Designing a minibinder for an Enterobacter PAS domain-containing protein

The target is a PAS domain-containing protein from Enterobacter.

Target sequence: MQSPTTQHAVFVEDKNNELLSNLVSVISSVMDAMEKAIPKNIEVVLHDLTHPDTSFIKIINGEITARKRGDSLLKAPDNNDGFAGMLLKDRDRLTPFILSGYNCVIKSGEVVKSGSSTFYNDNGEPIAAFAINVLV

Starting binder sequence: MKKIEKLAEEFRKLGFKVTIEPEIEGIRRVELESVDGKQPTRILRIPVKLLEKDPKYIKRIVRFKKRTLDYL

Modelled complex:
């Protein structure tokens, strides 16, 4: 084993990257199964929260909110006070943060019923989010 | 008072109806429904070991910053 200090830091970083990779793999597979089976009024999103400026790594029916792969979760880059910015600053969660339904007005003026799960690594840092937005 | 009931009481104080499901494979699912309809439904998936061993767990679970929710 290499020196404890160097090897420990590398091992911890690799475990965190592996956790994110595993979450993305599992959730992406589930989303693939959804893609042709769910109605067009249901948008489903997978976010990589370790890269919030390009967090949209997979999306189904993104035209509902006019969003696509590669987009940013943040509404205003110079203002981290929105809901997404608060979730990115939220620390020390040991279990997923889950909201199972609430209404939001999207940019078109239409209403979506939203739900989400935010996932954290072993250090309590947010790494991924899964979201559902149902056009009402 | 059992810790799961203490957790439920904290959320009742915050205006939630609390439904606690039986433990399945070390996890208890707890549903939190807003009594006045002004808060979103929240689902807790609680590892029983964590609830029993971590004295700060309830405080962390109850934590939520009051902000306008938005879609993700």
């Amino acid at each position: 084993m290499q020196s404890p200090t160097t090897q420990h830091a590398v091992f911890v970083e690799d475990k965190n990257n592996e956790l994110l990779s595993n979450l993305v793999s599992v959730i992406s597979s589930v989303m693939d199964a959804m893609e042709k089976a769910i109605p067009k009024n249901i948008e489903v999103v997978l976010h990589d929260l370790t890269h919030p400026d390009t967090s949209f790594i997979k999306i189904i029916n993104g035209e509902i909110t006019a969003r696509k792969r590669g987009d940013s979760l943040l509404k205003a880059p110079d203002n981290n006070d929105g809901f997404a910015g608060m979730l990115l600053k939220d620390r020390d969660r040991l279990t997923p943060f889950i909201l199972s339904g609430y209404n939001c007005v999207i940019k078109s003026g239409e209403v979506v019923k939203s739900g989400s799960s935010t996932f954290y690594n072993d250090n309590g840092e947010p790494i991924a989010a899964f979201a559902i937005n149902v056009l009402v | 008072m059992k810790k799961i009931e203490k957790l439920a009481e904290e959320f009742r104080k915050l205006g939630f109806k609390v439904t606690i499901e039986p433990e399945i494979e070390g996890i208890r699912r707890v549903e939190l429904e807003s009594v006045d309809g002004k808060q979103p439904t929240r689902i807790l998936r609680i590892p029983v070991k964590l609830l029993e061993k971590d004295p700060k767990y309830i405080k962390r679970i109850v934590r939520f910053k009051k902000r306008t929710l938005d879609y993700l």

Every structure and outcome here is a computer prediction, untested by experiment.

1. The binder's Arg67 hydrogen-bonds to the target's Asp81 backbone and touches Met86, while binder Tyr71 rests against target Thr65, Arg67, Cys104 and Ile106. Would the R67Q, Y71M variant bind less well than the parent sequence, the best design so far? Yes, far less well, by prediction. No reliable binding arrangement emerges. Losing the broad aromatic ring may matter, though either mutation could be responsible.

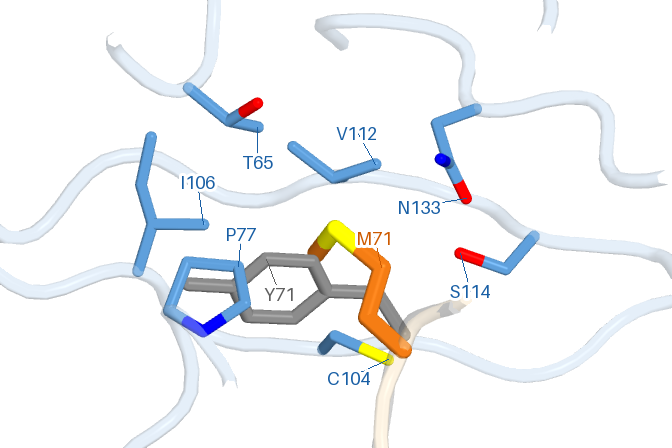
Y71M beside target Thr65, Cys104 and Ile106, with the old side chain gray, the new one orange and target residues blue. Throughout, dashed lines are the polar contacts of just the one model drawn; some don't hold up in repeat predictions, and the text doesn't count them.

2. Binder Ile43 pairs backbones with target Ile98 and touches Ser100, and binder Tyr71 covers the target's Cys104 and Ile106. Do I43V and Y71Q leave binding intact? No, predicted binding is badly impaired, and the binder's placement is uncertain. Both mutations remove nonpolar surface, which plausibly weakens two separate anchors.

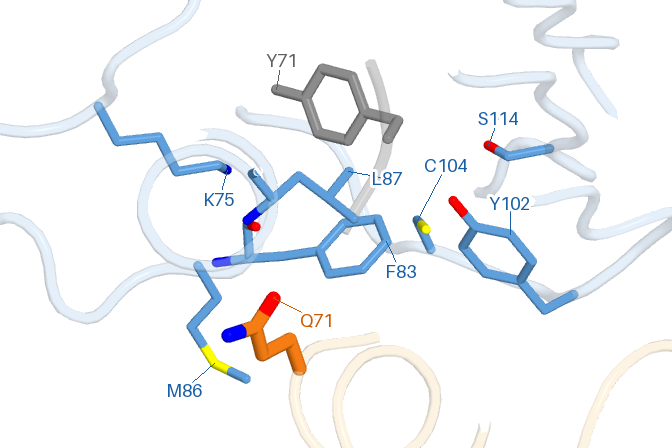
Y71Q, superimposed on the parent's pose, with target Phe83, Tyr102 and Cys104.

3. Binder Pro47 lies against target Thr95, and binder Arg60 against target Asp92. Would the binder bind better or worse after P47L and R60F? Much worse, apparently, as the model finds no convincing complex. Phenylalanine may be a poor neighbor for aspartate, and losing proline could loosen the binder's strand.

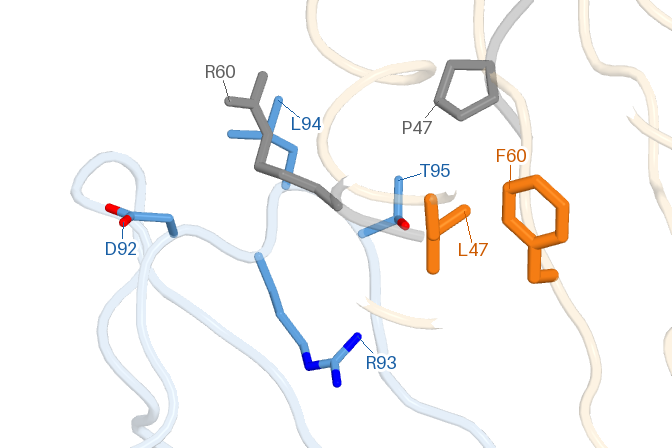
R60F and P47L, overlaid on the parent's pose, near target Asp92 and Thr95.

4. Binder Arg45 touches target Ile98, binder Lys65 grazes target Met86, and binder Arg67 reaches the target's Asp81 and Met86. After R45Q, K65R and R67K, does the binder attach better than before? No, it is predicted to attach far less well, without settling into a clear position. The contacts do not explain so large a loss from fairly conservative mutations.

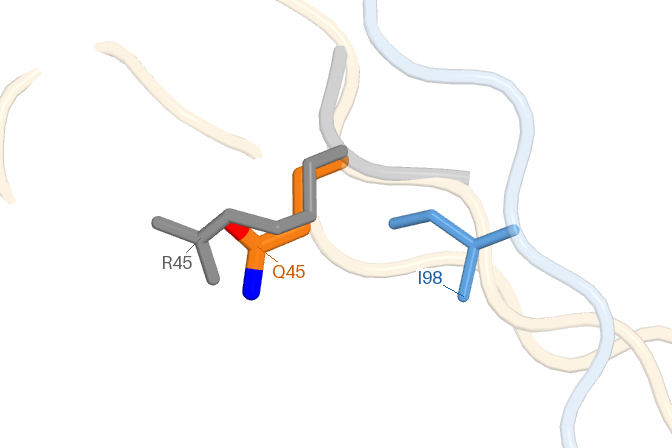
R45Q, superimposed on the parent's pose, beside target Ile98.

5. Suppose D54H and R60M replace binder Asp54, which skims target Leu94, and binder Arg60, which meets target Asp92. Would this become a poorer binder? Yes, a much poorer one in the prediction, with no dependable docking. Position 60 again loses its positive charge beside an acid, a possible cause that this step cannot isolate.

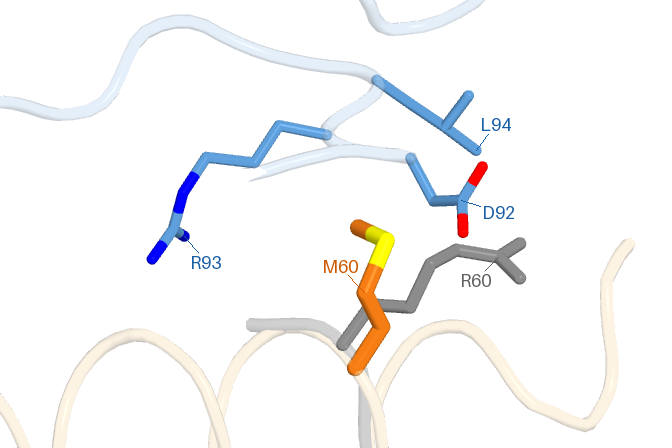
R60M, overlaid on the parent's pose, near target Asp92, Arg93 and Leu94.

6. Binder Arg63 forms a salt bridge with target Asp90 and hydrogen bonds with Arg91 and Arg93. Binder Asp70 pairs with the target's Lys75, touches Phe83 and bonds through its backbone to Tyr102. Would the R63E, D70A variant bind less well? Yes, predicted binding falls sharply and no trustworthy pose remains. Removing both salt bridges together may be too costly, so the starting design remains the parent sequence.

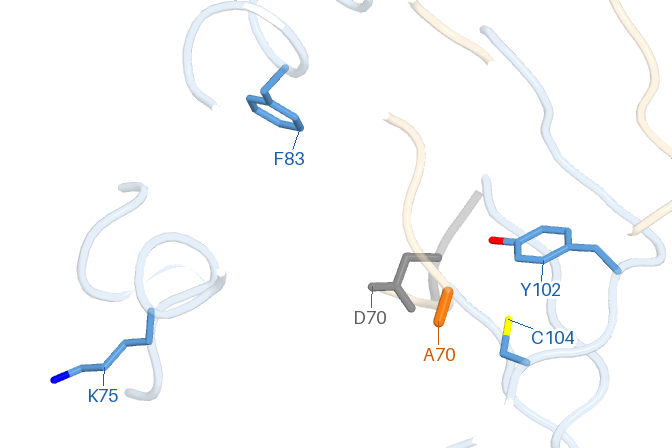
D70A among target Lys75, Phe83 and Tyr102.

7. Binder Leu69 sits against target Phe83 and Tyr102, next to the binder's Asp70 and its salt bridge to target Lys75. Do L69Y and D70S leave binding intact? Yes, and they improve it in the prediction. Tyr69 keeps both aromatic partners and adds target Leu99, probably covering the nonpolar patch more fully. Ser70 trades the salt bridge for a hydrogen bond to target Asp78 and keeps the backbone bond to Tyr102. Both mutations join the parent sequence.

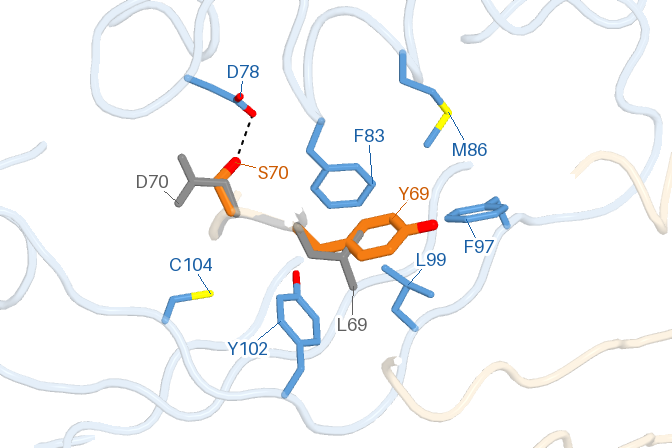
L69Y and D70S with target Asp78, Phe83, Leu99 and Tyr102.

8. Binder Thr68 hardly meets target Phe83, while binder Tyr71 now touches target Pro77 as well as Thr65, Arg67, Cys104 and Ile106. Would binding be better or worse after T68N and Y71R? Far worse, the model suggests. Asn68 makes only glancing contacts. Arg71 reaches target Asn133 but loses Pro77 and approaches the target's Arg67, where repulsion may outweigh a new salt bridge between binder Arg60 and target Asp92.

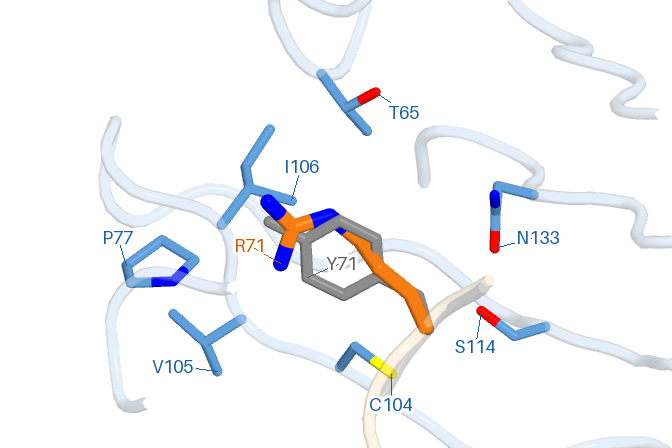
Y71R near target Thr65, Pro77, Ile106 and Asn133.

9. Binder Leu50 touches target Leu94, and binder Tyr69 spans target Phe83, Leu99 and Tyr102. With L50R and Y69E, does the binder attach better? No, its computed attachment is much weaker. Arg50 still meets Leu94, but Glu69 leaves all three partners and only brushes target Cys104. Binder Ser70 also loses its bond to target Asp78. A carboxylate likely suits this greasy patch poorly.

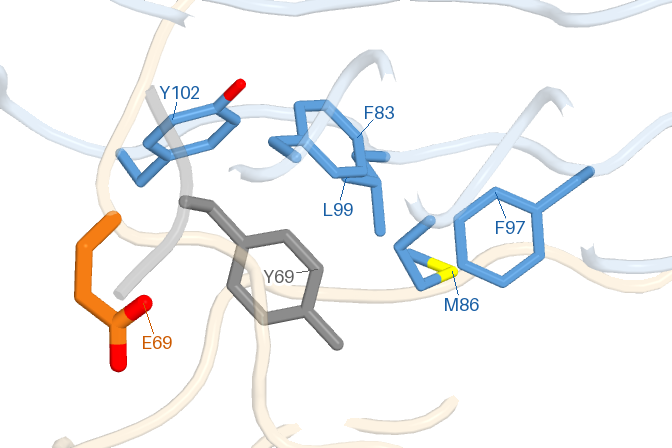
Y69E with target Phe83, Leu99 and Tyr102.

10. Suppose F11L, R67Q and Y71R are present. Binder Phe11 has no lasting target contact, binder Arg67 leans on target Met86, and binder Tyr71 occupies the site around target Ile106. Would this be a poorer binder? Yes, a far poorer one is predicted. Leu11 makes no steady contact either, Gln67 scarcely reaches Met86, and binder Arg63 loses its bonds to target Asp90 and Arg91. Arg71 again sits near the target's Arg67, consistent with repulsion.

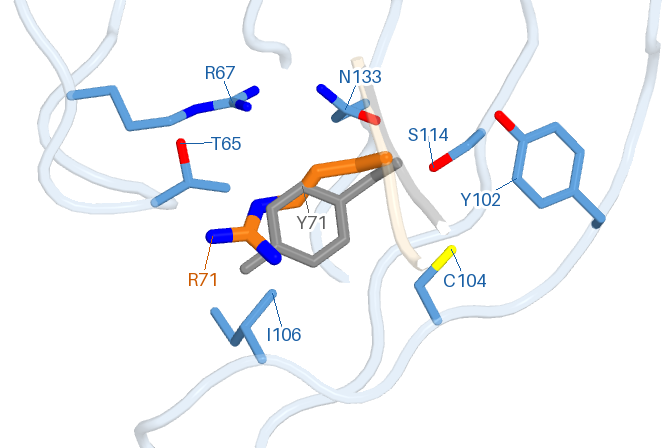
Y71R beside target Thr65, Arg67, Cys104 and Ile106.

11. Binder Arg45 touches target Ile98, binder Tyr57 hydrogen-bonds to target Thr95, and binder Ile61 grazes target Arg93 and Thr95. Would the R45Q, Y57K, I61K variant bind less well? No, it is predicted to bind better. Gln45 keeps Ile98 and adds target Pro96, while Lys61 settles against target Arg93 and Leu94, perhaps using its long hydrocarbon stem. These gains seem to outweigh the target contacts lost by binder Lys57, Pro47 and Leu50 and the lost Ser70 bond to target Asp78. All three mutations enter the parent sequence, including R45Q, which fared badly with different companions in step 4.

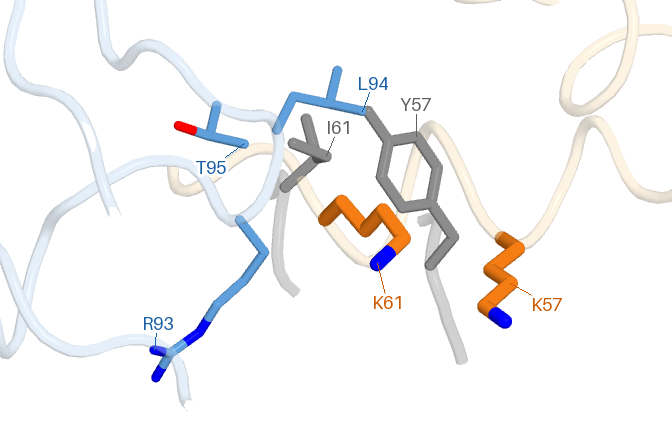
I61K and Y57K near target Arg93, Leu94 and Thr95.

12. Binder Ile46 lightly touches target Leu94, and binder Arg67 now combines contact with target Met86 and a salt bridge to Asp90. Do I46V and R67I leave binding intact? No, modelled binding suffers greatly. Val46 has no steady partner, and Ile67 touches target Phe83 and Met86 but cannot form the salt bridge. Binder Lys61 also leaves target Arg93 and Leu94, losses that renewed contacts nearby apparently fail to offset.

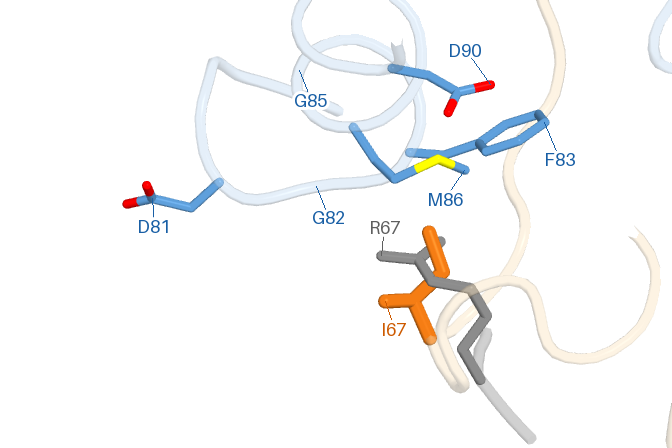
R67I among target Phe83, Met86 and Asp90.

13. Binder Arg42 lies across target Phe97 and Leu99, binder Ile58 has no regular target contact, and binder Lys61 meets target Arg93 and Leu94. Would binding be better or worse after R42E, I58T and K61I? Considerably worse, by prediction. Glu42 keeps both partners, but Thr58 and Ile61 have none, and binder Arg67 leaves target Met86. This fits a benefit from lysine's reach at 61, although the other mutations could contribute.

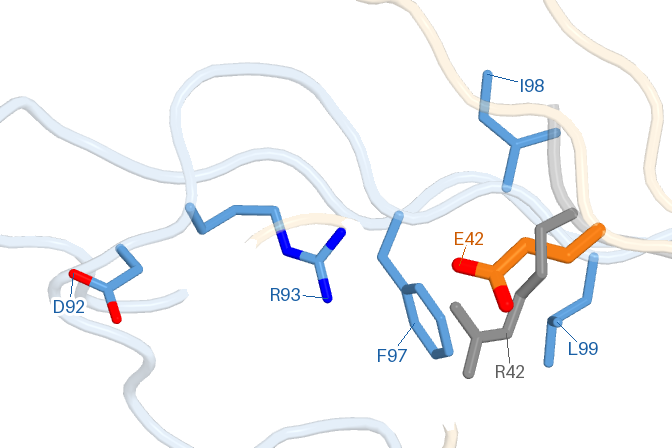
R42E beside target Phe97, Ile98 and Leu99.

14. Binder Arg42 covers target Phe97 and Leu99, while binder Lys65 just reaches target Asp90. After R42V and K65D, does the binder attach better? No, it is expected to attach far less well. Val42 only skims its neighbors, Asp65 has no stable contact, and binder Gln45 loses target Pro96. Valine is probably too short here, and aspartate may be unwelcome near Asp90.

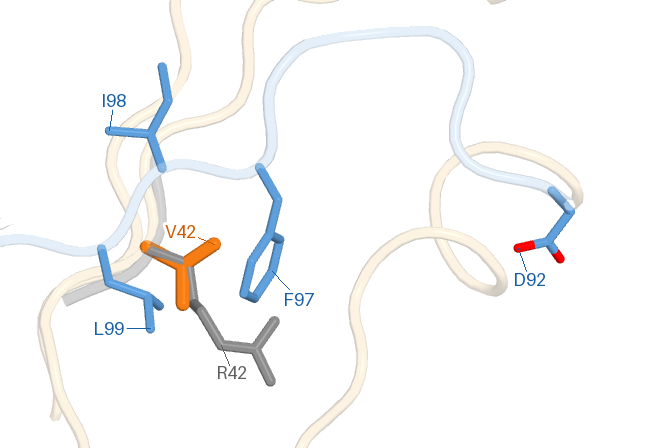
R42V with target Phe97, Ile98 and Leu99.

15. Suppose T41E, R63L and T68F are introduced. Binder Thr41 pairs backbones with target Ser100, binder Arg63 now only brushes target Asp90 to Asp92, and binder Thr68 has no fixed partner. Would this become a poorer binder? Yes, much poorer in the model, with no credible placement. Replacing strand-friendly threonine may disturb the pairing, but the cause is unresolved.

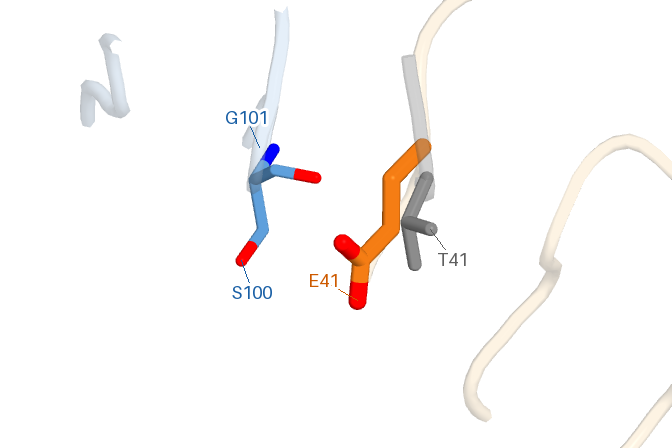
T41E, superimposed on the parent's pose, beside target Ser100 and Gly101.

16. Binder Arg63 skims the target's Asp90 loop, binder Arg67 holds target Met86 and Asp90, and binder Tyr69 touches target Leu99 and Tyr102. Would the R63E, R67E, Y69A variant bind less well? Yes, predicted binding drops, though less steeply than in the preceding step. Glu63 makes a backbone hydrogen bond to target Arg93, Glu67 loses both partners, and Ala69 keeps only Tyr102. The missing salt bridge and ring are likely costs.

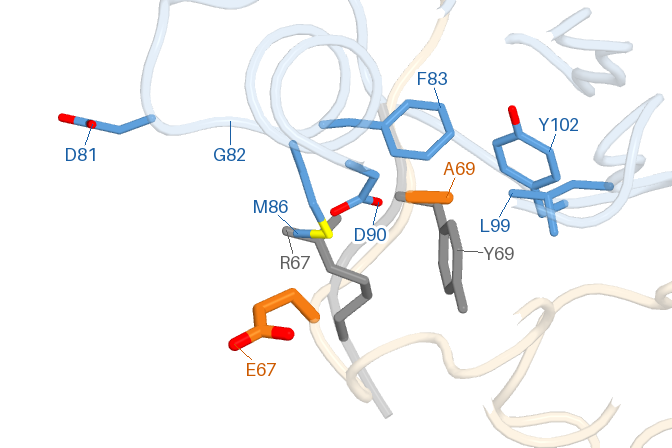
Y69A and R67E with target Met86, Asp90, Leu99 and Tyr102.

17. Binder Ile43 packs and pairs backbones with target Ile98, and binder Lys65 grazes target Asp90. Do I43M and K65N leave binding intact? No, it is severely impaired in the prediction. Met43 touches Ile98 but loses the backbone bond, Asn65 lacks a steady partner, and binder Arg67 slips off target Met86. Isoleucine's combination of branching and bulk may support the pairing, since valine also appeared in a poor variant.

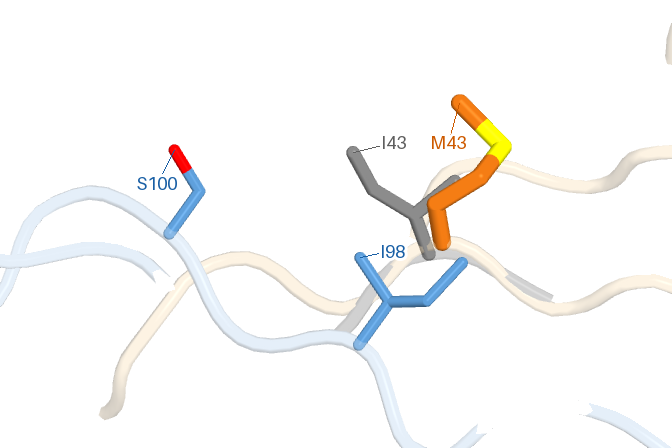
I43M next to target Ile98 and Ser100.

18. Binder Leu50 no longer has a steady target contact, whereas binder Val62 rests on target Leu94. Would binding be better or worse after L50V and V62E? Far worse, it appears, with no well-defined complex predicted. Glutamate would put a charge against leucine, and the smaller Val50 might disturb the binder's own packing.

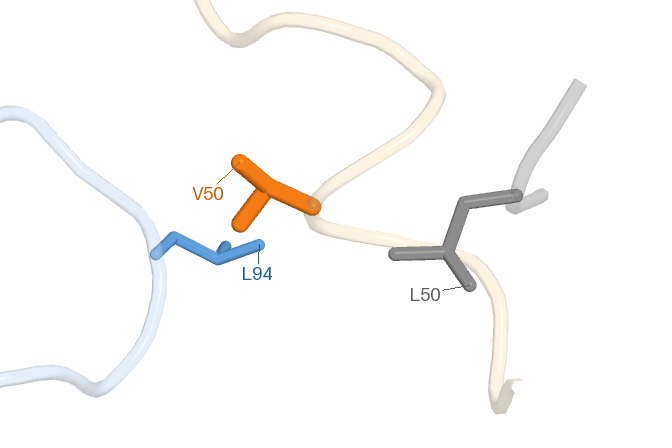
L50V, overlaid on the parent's pose, near target Leu94.

The best design overall comes from step 11 and carries R45Q, Y57K, I61K, L69Y and D70S. It is predicted to bind better than the start, with a confidently modelled interface.

Final binder sequence: MKKIEKLAEEFRKLGFKVTIEPEIEGIRRVELESVDGKQPTRILQIPVKLLEKDPKKIKRKVRFKKRTYSYL

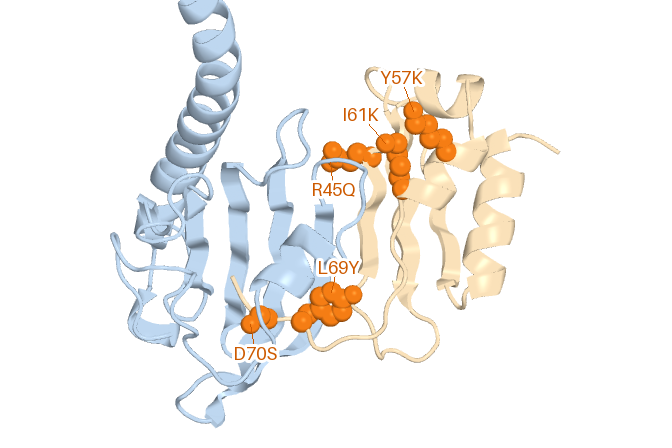
The final complex, with the target pale blue, the binder pale orange and the side chains that differ from the start as orange spheres.

What does this target want from a binder? Since mutations always came in groups, individual preferences are inferences. The predictions favor a strand that pairs with the target's own, with binder Thr41 opposite Ser100 and Ile43 opposite Ile98. They favor a long side chain, arginine, at binder position 42 over target Phe97 and Leu99, with glutamine suitable at 45. Around target Leu94, they favor nonpolar Leu44 and Val62 and the long Lys61 on the binder.

In the binder's tail, the predictions favor Arg67 for target Met86 and Asp90, an aromatic Tyr69 for Leu99 and Tyr102, and a small polar Ser70 bonded through its backbone to Tyr102. Binder Tyr71 covers the target's Cys104 and Ile106 site, and binder Leu72 touches target Phe83 and Leu87 while its backbone bonds to His47 and Arg67. The predictions argue against acids at binder positions 62 and 69, positive charge at 71, shortening 42, and giving up Ile43, Arg67 or the ring of Tyr71.